Client: The target is a bacterial DUF2325 domain-containing protein.

Target sequence: MSVVIIGGNDRMSTRYKEICKSFDVKAKVFIKYATDLDKKIGSPDFAVVFTDTVSHKMLNSLNARAEKLNFPVELCHSSSVSALKKVLCKYCGGNCEKCRLAQ

Starting binder: GPSSNRFAIADVEFKGQKFFVALLVVGNDAFVLVLNKDGSVIYFIENGKVIHSDKDYLKKHGLTEKDIKEIIKEAEKDPKFARIAKEKLN

Folding the sequences together gives this model.
Amino acid sequence: MSVVIIGGNDRMSTRYKEICKSFDVKAKVFIKYATDLDKKIGSPDFAVVFTDTVSHKMLNSLNARAEKLNFPVELCHSSSVSALKKVLCKYCGGNCEKCRLAQ
Amino acid sequence: GPSSNRFAIADVEFKGQKFFVALLVVGNDAFVLVLNKDGSVIYFIENGKVIHSDKDYLKKHGLTEKDIKEIIKEAEKDPKFARIAKEKLN
Repeated sequence: MSVVIIGGNDRMSTRYKEICKSFDVKAKVFIKYATDLDKKIGSPDFAVVFTDTVSHKMLNSLNARAEKLNFPVELCHSSSVSALKKVLCKYCGGNCEKCRLAQ
Repeated sequence: GPSSNRFAIADVEFKGQKFFVALLVVGNDAFVLVLNKDGSVIYFIENGKVIHSDKDYLKKHGLTEKDIKEIIKEAEKDPKFARIAKEKLN
């Protein structure tokens, strides 16, 4: 299972990948816009957007790719570890006890 | 269903300032983002509830919460935005 993470704290990029790996999810992390971002996004199973740090250019690129490939996009206001874990629990079989209890 | 995405982004000019308003519908959840001219998020709504407001930005640029509501209303003039909003924000 793979995820694309759009936005977030630049210093957290490695930590986002480690958290995703703990849920058996391979992650690509794009903190800021890059040329041809829509192509670099590839074909993930889902995407996470950290809206407190995202730009409209990144949203446009992600939307273009998501519309073409029809993968789900999750929006998170906070770029925290806790916010990422809640989204990962939703997509990783729904078996994360912490995510279910946090409801 | 939950894998279905509906997305629109509209350009809005208000008080001589440029904004982008993005509407995303993911499953049963609706998200509205107001972005400044640099493309940064200054206002975020989830299912009709304000989740984030960049109060420092709003104050610095002479914008009120009422102004943000007018900016979002102006975005509804965009045909794709209006169609998605009518389906989910009503």

Consultant: All structures and outcomes here are computed predictions, with no experimental check behind them.

Client: What does Leu35Thr do in the binder's third strand?

Consultant: The starting design has no reliable placement on the target, so Leu35 has no assignable partners. The replacement is predicted to diminish binding. The mutant's placement is uncertain too.

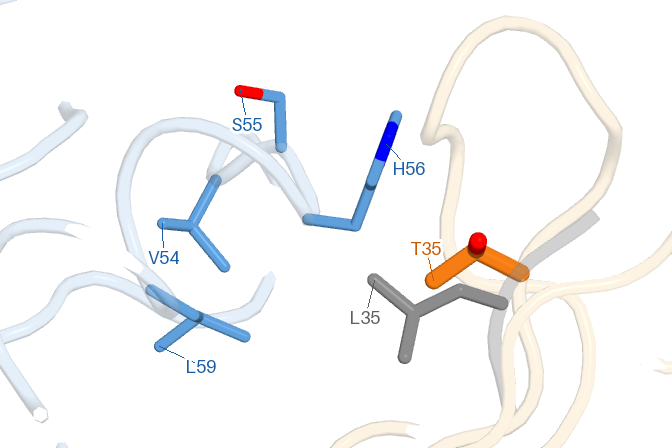
Leu35Thr, with the old side chain in gray, the new one in orange, and target Val54, Ser55, His56 and Leu59 in blue. Here and below, any dashes link polar atoms that lie close in one sampled model; only those that persist from model to model count as bonds in the text.

Client: And Phe31Leu, in the same strand?

Consultant: Phe31's partners are likewise unknown. Computed binding goes down, and with no settled complex, contacts cannot say why.

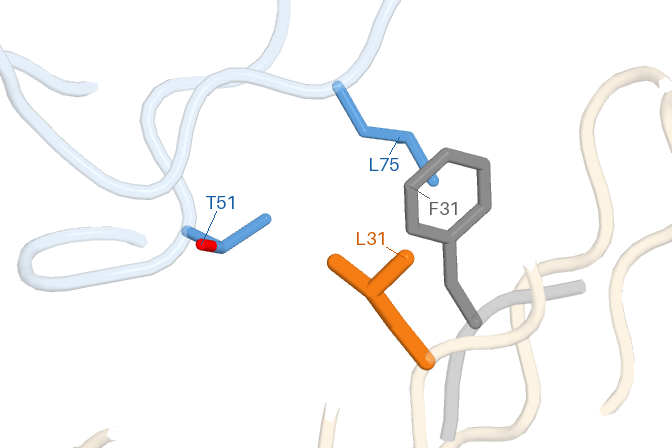
Phe31Leu with target Thr51 and Leu75.

Client: What about Asn5Met, in a binder loop?

Consultant: Asn5 has no dependable contacts. Predicted binding is essentially unchanged, so the starting design stays. Met5 rests against target Asn63 and Val73, but to no evident advantage.

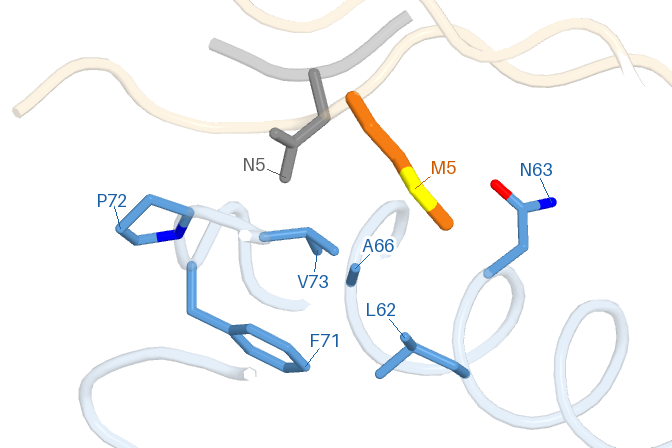
Asn5Met with target Asn63, Ala66, Phe71 and Val73.

Client: How does Ala22Arg/Phe31Val fare?

Consultant: These sit in the second and third strands, with no established partners. The pair comes out behind in the prediction. Its docking is uncertain, and neither replacement can be blamed alone.

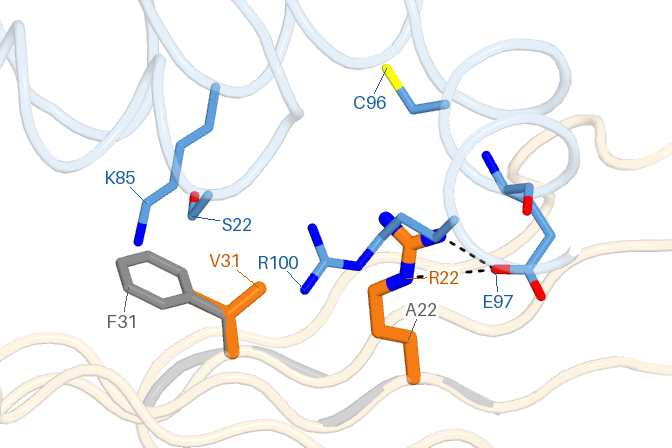
Ala22Arg/Phe31Val, with the old binder overlaid on the new pose, and target Ser22, Lys85, Cys96, Glu97 and Arg100.

Client: What happens with Asp38His?

Consultant: This removes a negative charge from a loop whose target neighbors are undefined. Expected affinity stays about level, and the binder still finds no definite position.

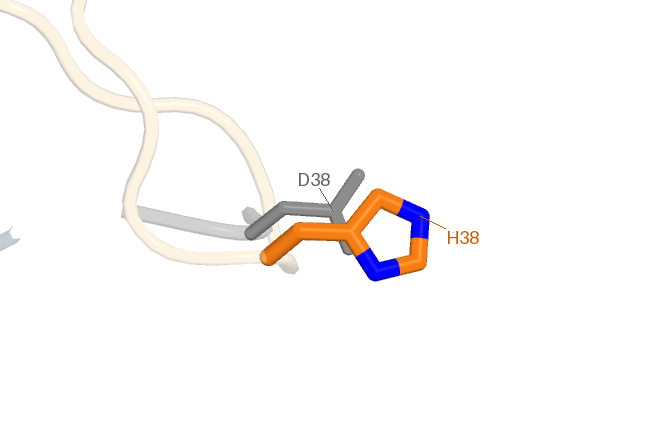
Asp38His, with no target residue near enough to draw.

Client: And Phe44Gln, in the fourth strand?

Consultant: An aromatic ring with unknown partners becomes a polar amide. The change is computed to be neutral and is not kept. The complex remains too uncertain to interpret.

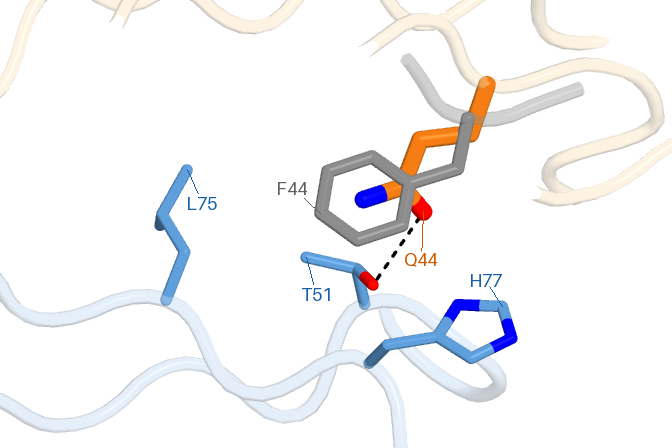
Phe44Gln with target Thr51, Leu75 and His77.

Client: What of Phe7Val/Phe20Tyr?

Consultant: Neither ring, in the first and second strands respectively, can be placed against the target. Together the replacements are expected to reduce affinity. No trustworthy arrangement emerges, and their effects cannot be separated.

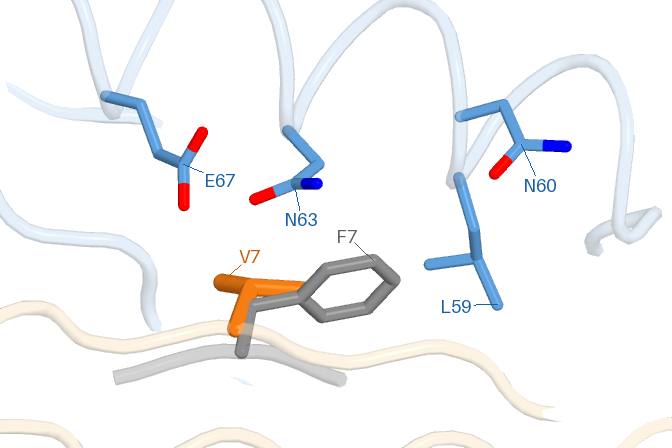
Phe7Val with target Leu59, Asn60, Asn63 and Glu67.

Client: And Phe20Ser by itself?

Consultant: Phe20, its contacts still undefined, gives way to a small polar residue. That is computed to be unfavorable, with no clear interface to supply a reason.

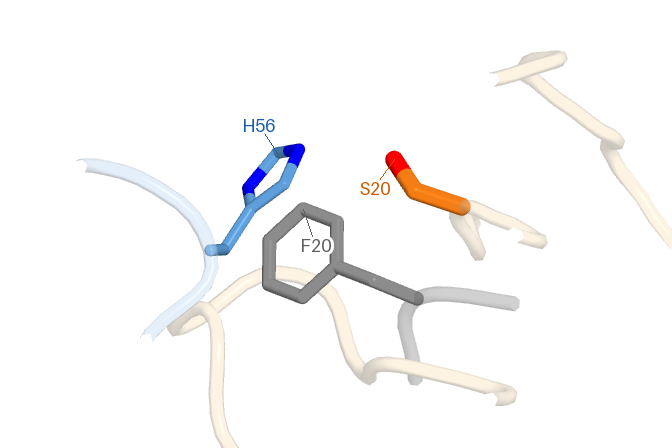
Phe20Ser with target His56.

Client: What does Ser40Arg do?

Consultant: Ser40 is a loop residue with no known partner. The prediction puts this mutant level with the running best, which stays. Arg40 only grazes target Val54, probably too lightly to matter.

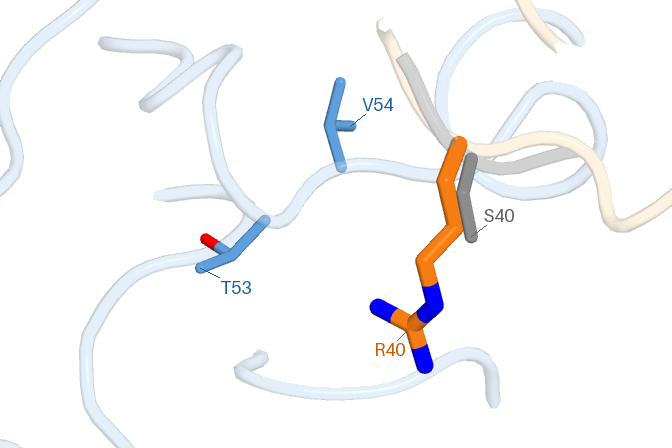
Ser40Arg with target Thr53 and Val54.

Client: And next door, Gly39Met?

Consultant: What Gly39 touches is unresolved. The mutant is predicted to diminish binding. It has no firm placement either, and the starting design remains the running best.

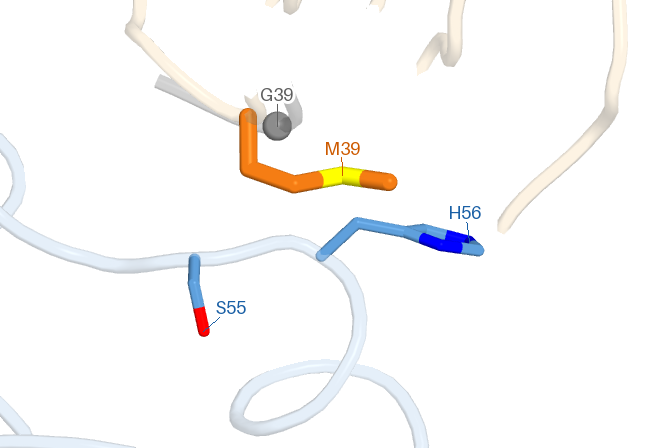
Gly39Met with target Ser55 and His56.

Client: How about Leu24Met/Val26Thr, both in the second strand?

Consultant: Neither original residue has reliable contacts. The pair is predicted to boost binding and becomes the running best. The binder now has a defined position, with Met24 against target Val73 and Leu75, and Thr26 brushing target Val73 and Glu74. Flexible methionine may fit this hydrophobic strand better than branched leucine, while threonine adds a hydroxyl at about valine's size. The credit belongs to the pair, since neither appears alone.

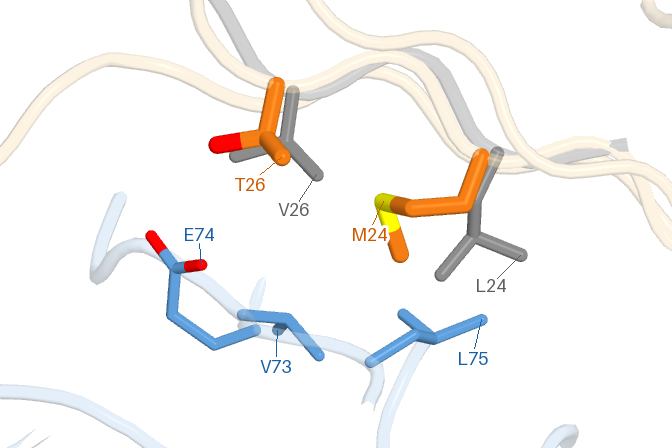
Leu24Met/Val26Thr with target Val73, Glu74 and Leu75.

Client: On that background, what does His52Tyr do?

Consultant: His52, in the fifth strand, lies against target His77. Computed binding hardly moves, so histidine stays. Tyr52 makes the same contact, suggesting that either ring serves here, while binder Asn5 loses touch with target Pro72.

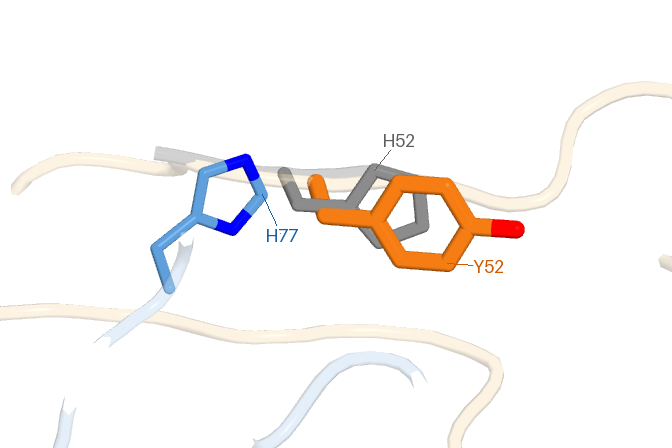
His52Tyr with target His77.

Client: And Phe31Met?

Consultant: In the running best, Phe31 presses on target Leu75. This mutant comes out far behind in the prediction. The binder loses its defined position. A broad, rigid ring may support the hydrophobic patch as aliphatic chains cannot, which would also fit the earlier leucine and valine results.

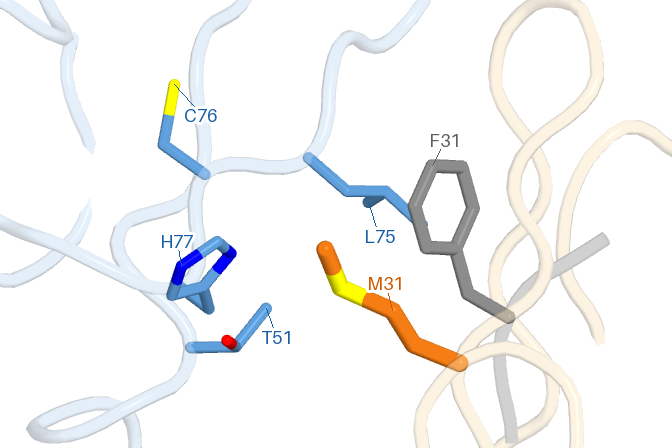
Phe31Met with target Thr51, Leu75, Cys76 and His77.

Client: What about Gly39Ile?

Consultant: Gly39 now shares a backbone-to-backbone hydrogen bond with target His56. Isoleucine is expected to reduce affinity sharply. Docking becomes uncertain again. The loop probably needs glycine's small size or backbone freedom to approach so closely, consistent with the setback from methionine.

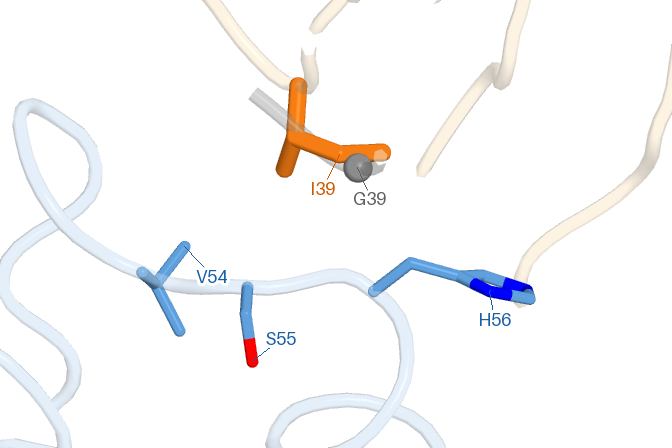
Gly39Ile with target Val54, Ser55 and His56.

Client: How does Ile9Ser fare?

Consultant: Ile9, in the first strand, leans on target Leu59 and Asn60. Computed binding goes up greatly, and Ser9 joins the running best. Serine itself makes no lasting target contact. However, binder Phe7 gains packing against target Ala66 and Glu67, and binder Asn5 trades its contact with target Pro72 for a hydrogen bond to the backbone of target Ala66. Bulky isoleucine may have been keeping this edge of the binder from settling onto the target helix.

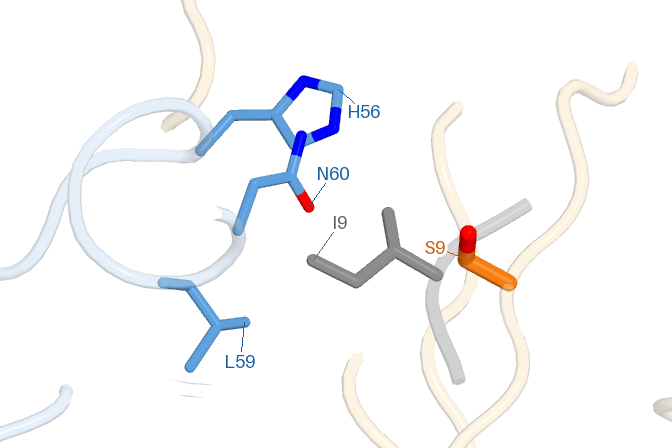
Ile9Ser with target His56, Leu59 and Asn60.

Client: And Phe7Ser, in the same strand?

Consultant: Phe7 covers target Asn63, Ala66 and Glu67, and its backbone hydrogen-bonds to that glutamate. The replacement is computed to be strongly unfavorable. Ser7 touches target Asn63 and hydrogen-bonds to Glu67 but loses the other packing. Farther off, binder Met24 leaves target Val73, binder Gly39 loses its bond to target His56, and binder Asp29 moves away from the like-charged target Glu74. The ring seems to help seat the whole binder.

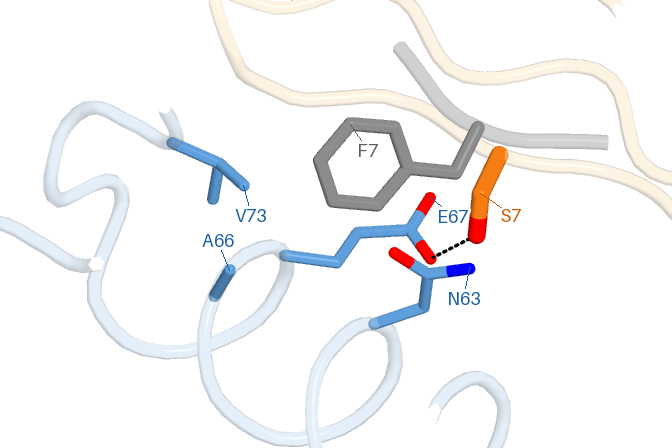
Phe7Ser with target Asn63, Ala66, Glu67 and Val73.

Client: What does His52Tyr do now that Ser9 is present?

Consultant: Here His52 both touches and hydrogen-bonds to target His77. Tyrosine is expected to enhance affinity and is carried forward. It keeps the packing without the hydrogen bond, so the contacts do not explain the gain. Perhaps the larger ring suits the way the binder sits with Ser9, given its neutral result before.

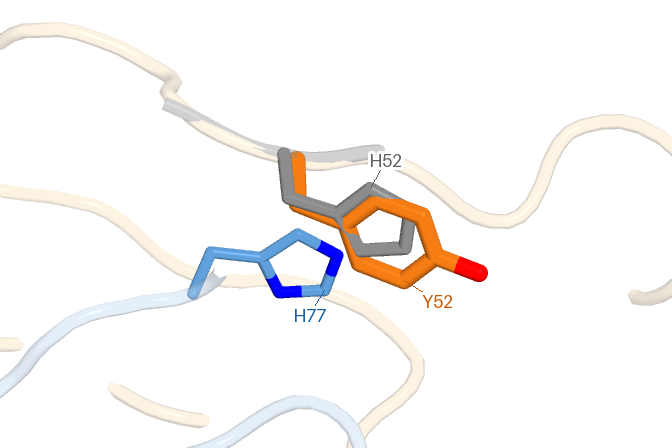
His52Tyr with target His77.

Client: And Ala22Lys?

Consultant: Ala22, in the second strand, only just reaches target Leu59. The mutant comes out ahead in the prediction and becomes the running best. Lys22 hydrogen-bonds to target His56 and Asn60 and lies along His56 and Leu59, although binder Leu33 loses contact with target Thr51. Lysine plausibly spans the gap with its hydrocarbon chain and offers its amine to polar partners. The earlier arginine came with Phe31Val on another background, so it does not rule out long side chains.

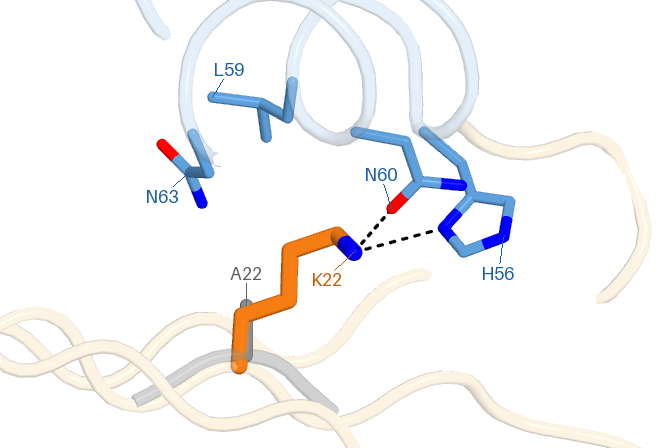
Ala22Lys with target His56, Leu59, Asn60 and Asn63.

Client: What about Phe7Val alone?

Consultant: Phe7 still spans target Asn63, Ala66 and Glu67, with its backbone bonded to the glutamate. Valine is predicted to diminish binding greatly. It keeps that bond and touches target Asn63 and Glu67 but misses Ala66, while binder Asn5 loses its hydrogen bonds to target Ala66 and Asn70. As with serine, the side chain is probably too short, so hydrophobicity alone appears insufficient.

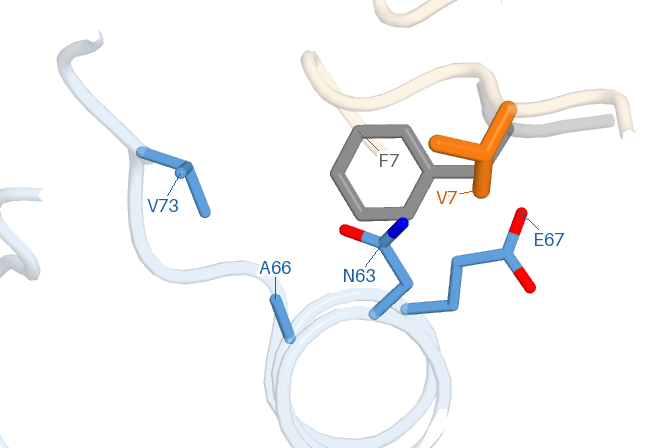
Phe7Val with target Asn63, Ala66, Glu67 and Val73.

Client: Which design is best overall?

Consultant: The one carrying Ile9Ser/Ala22Lys/Leu24Met/Val26Thr/His52Tyr. It comes out far ahead of the start in the prediction, with a confidently modelled interface.

Final binder: GPSSNRFASADVEFKGQKFFVKLMVTGNDAFVLVLNKDGSVIYFIENGKVIYSDKDYLKKHGLTEKDIKEIIKEAEKDPKFARIAKEKLN

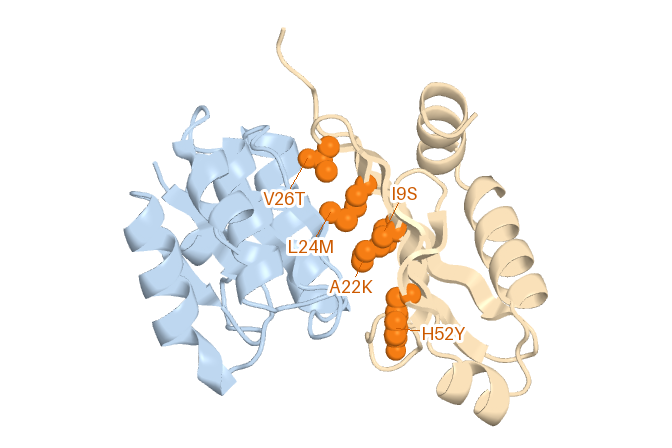
The final complex, with the target in pale blue, the binder in pale orange, and side chains that differ from the start as orange spheres.

Client: What does this target want from a binder?

Consultant: The predictions favor covering both a helix and a strand of the target. At the helix, they favor a large aromatic residue at binder position 7, across target Asn63, Ala66 and Glu67, and a long side chain with a polar tip, lysine, at binder position 22, reaching target His56, Leu59 and Asn60. Binder position 9 does better with small serine than with isoleucine, even at the cost of its own contacts. Glycine at binder position 39 allows a backbone bond to target His56, which binder Phe20 and Leu35 also touch.

At the strand, they favor hydrophobic packing around target Val73 and Leu75 from binder Met24, Phe31, Leu33 and Phe44. Binder Thr26 adds a hydrogen bond to the backbone of target Val73, and binder Tyr52 sets a ring against target His77. Polar contacts complete the modelled interface: binder Ser3 and Asn5 hydrogen-bond to target Asn70, and salt bridges join binder Asp29 to target Lys90 and binder Lys80 to target Glu67.

The predictions argue most strongly against shrinking binder Phe7, removing the ring of Phe31 or putting bulk at Gly39. They also favor revisiting a neutral replacement once the interface has shifted.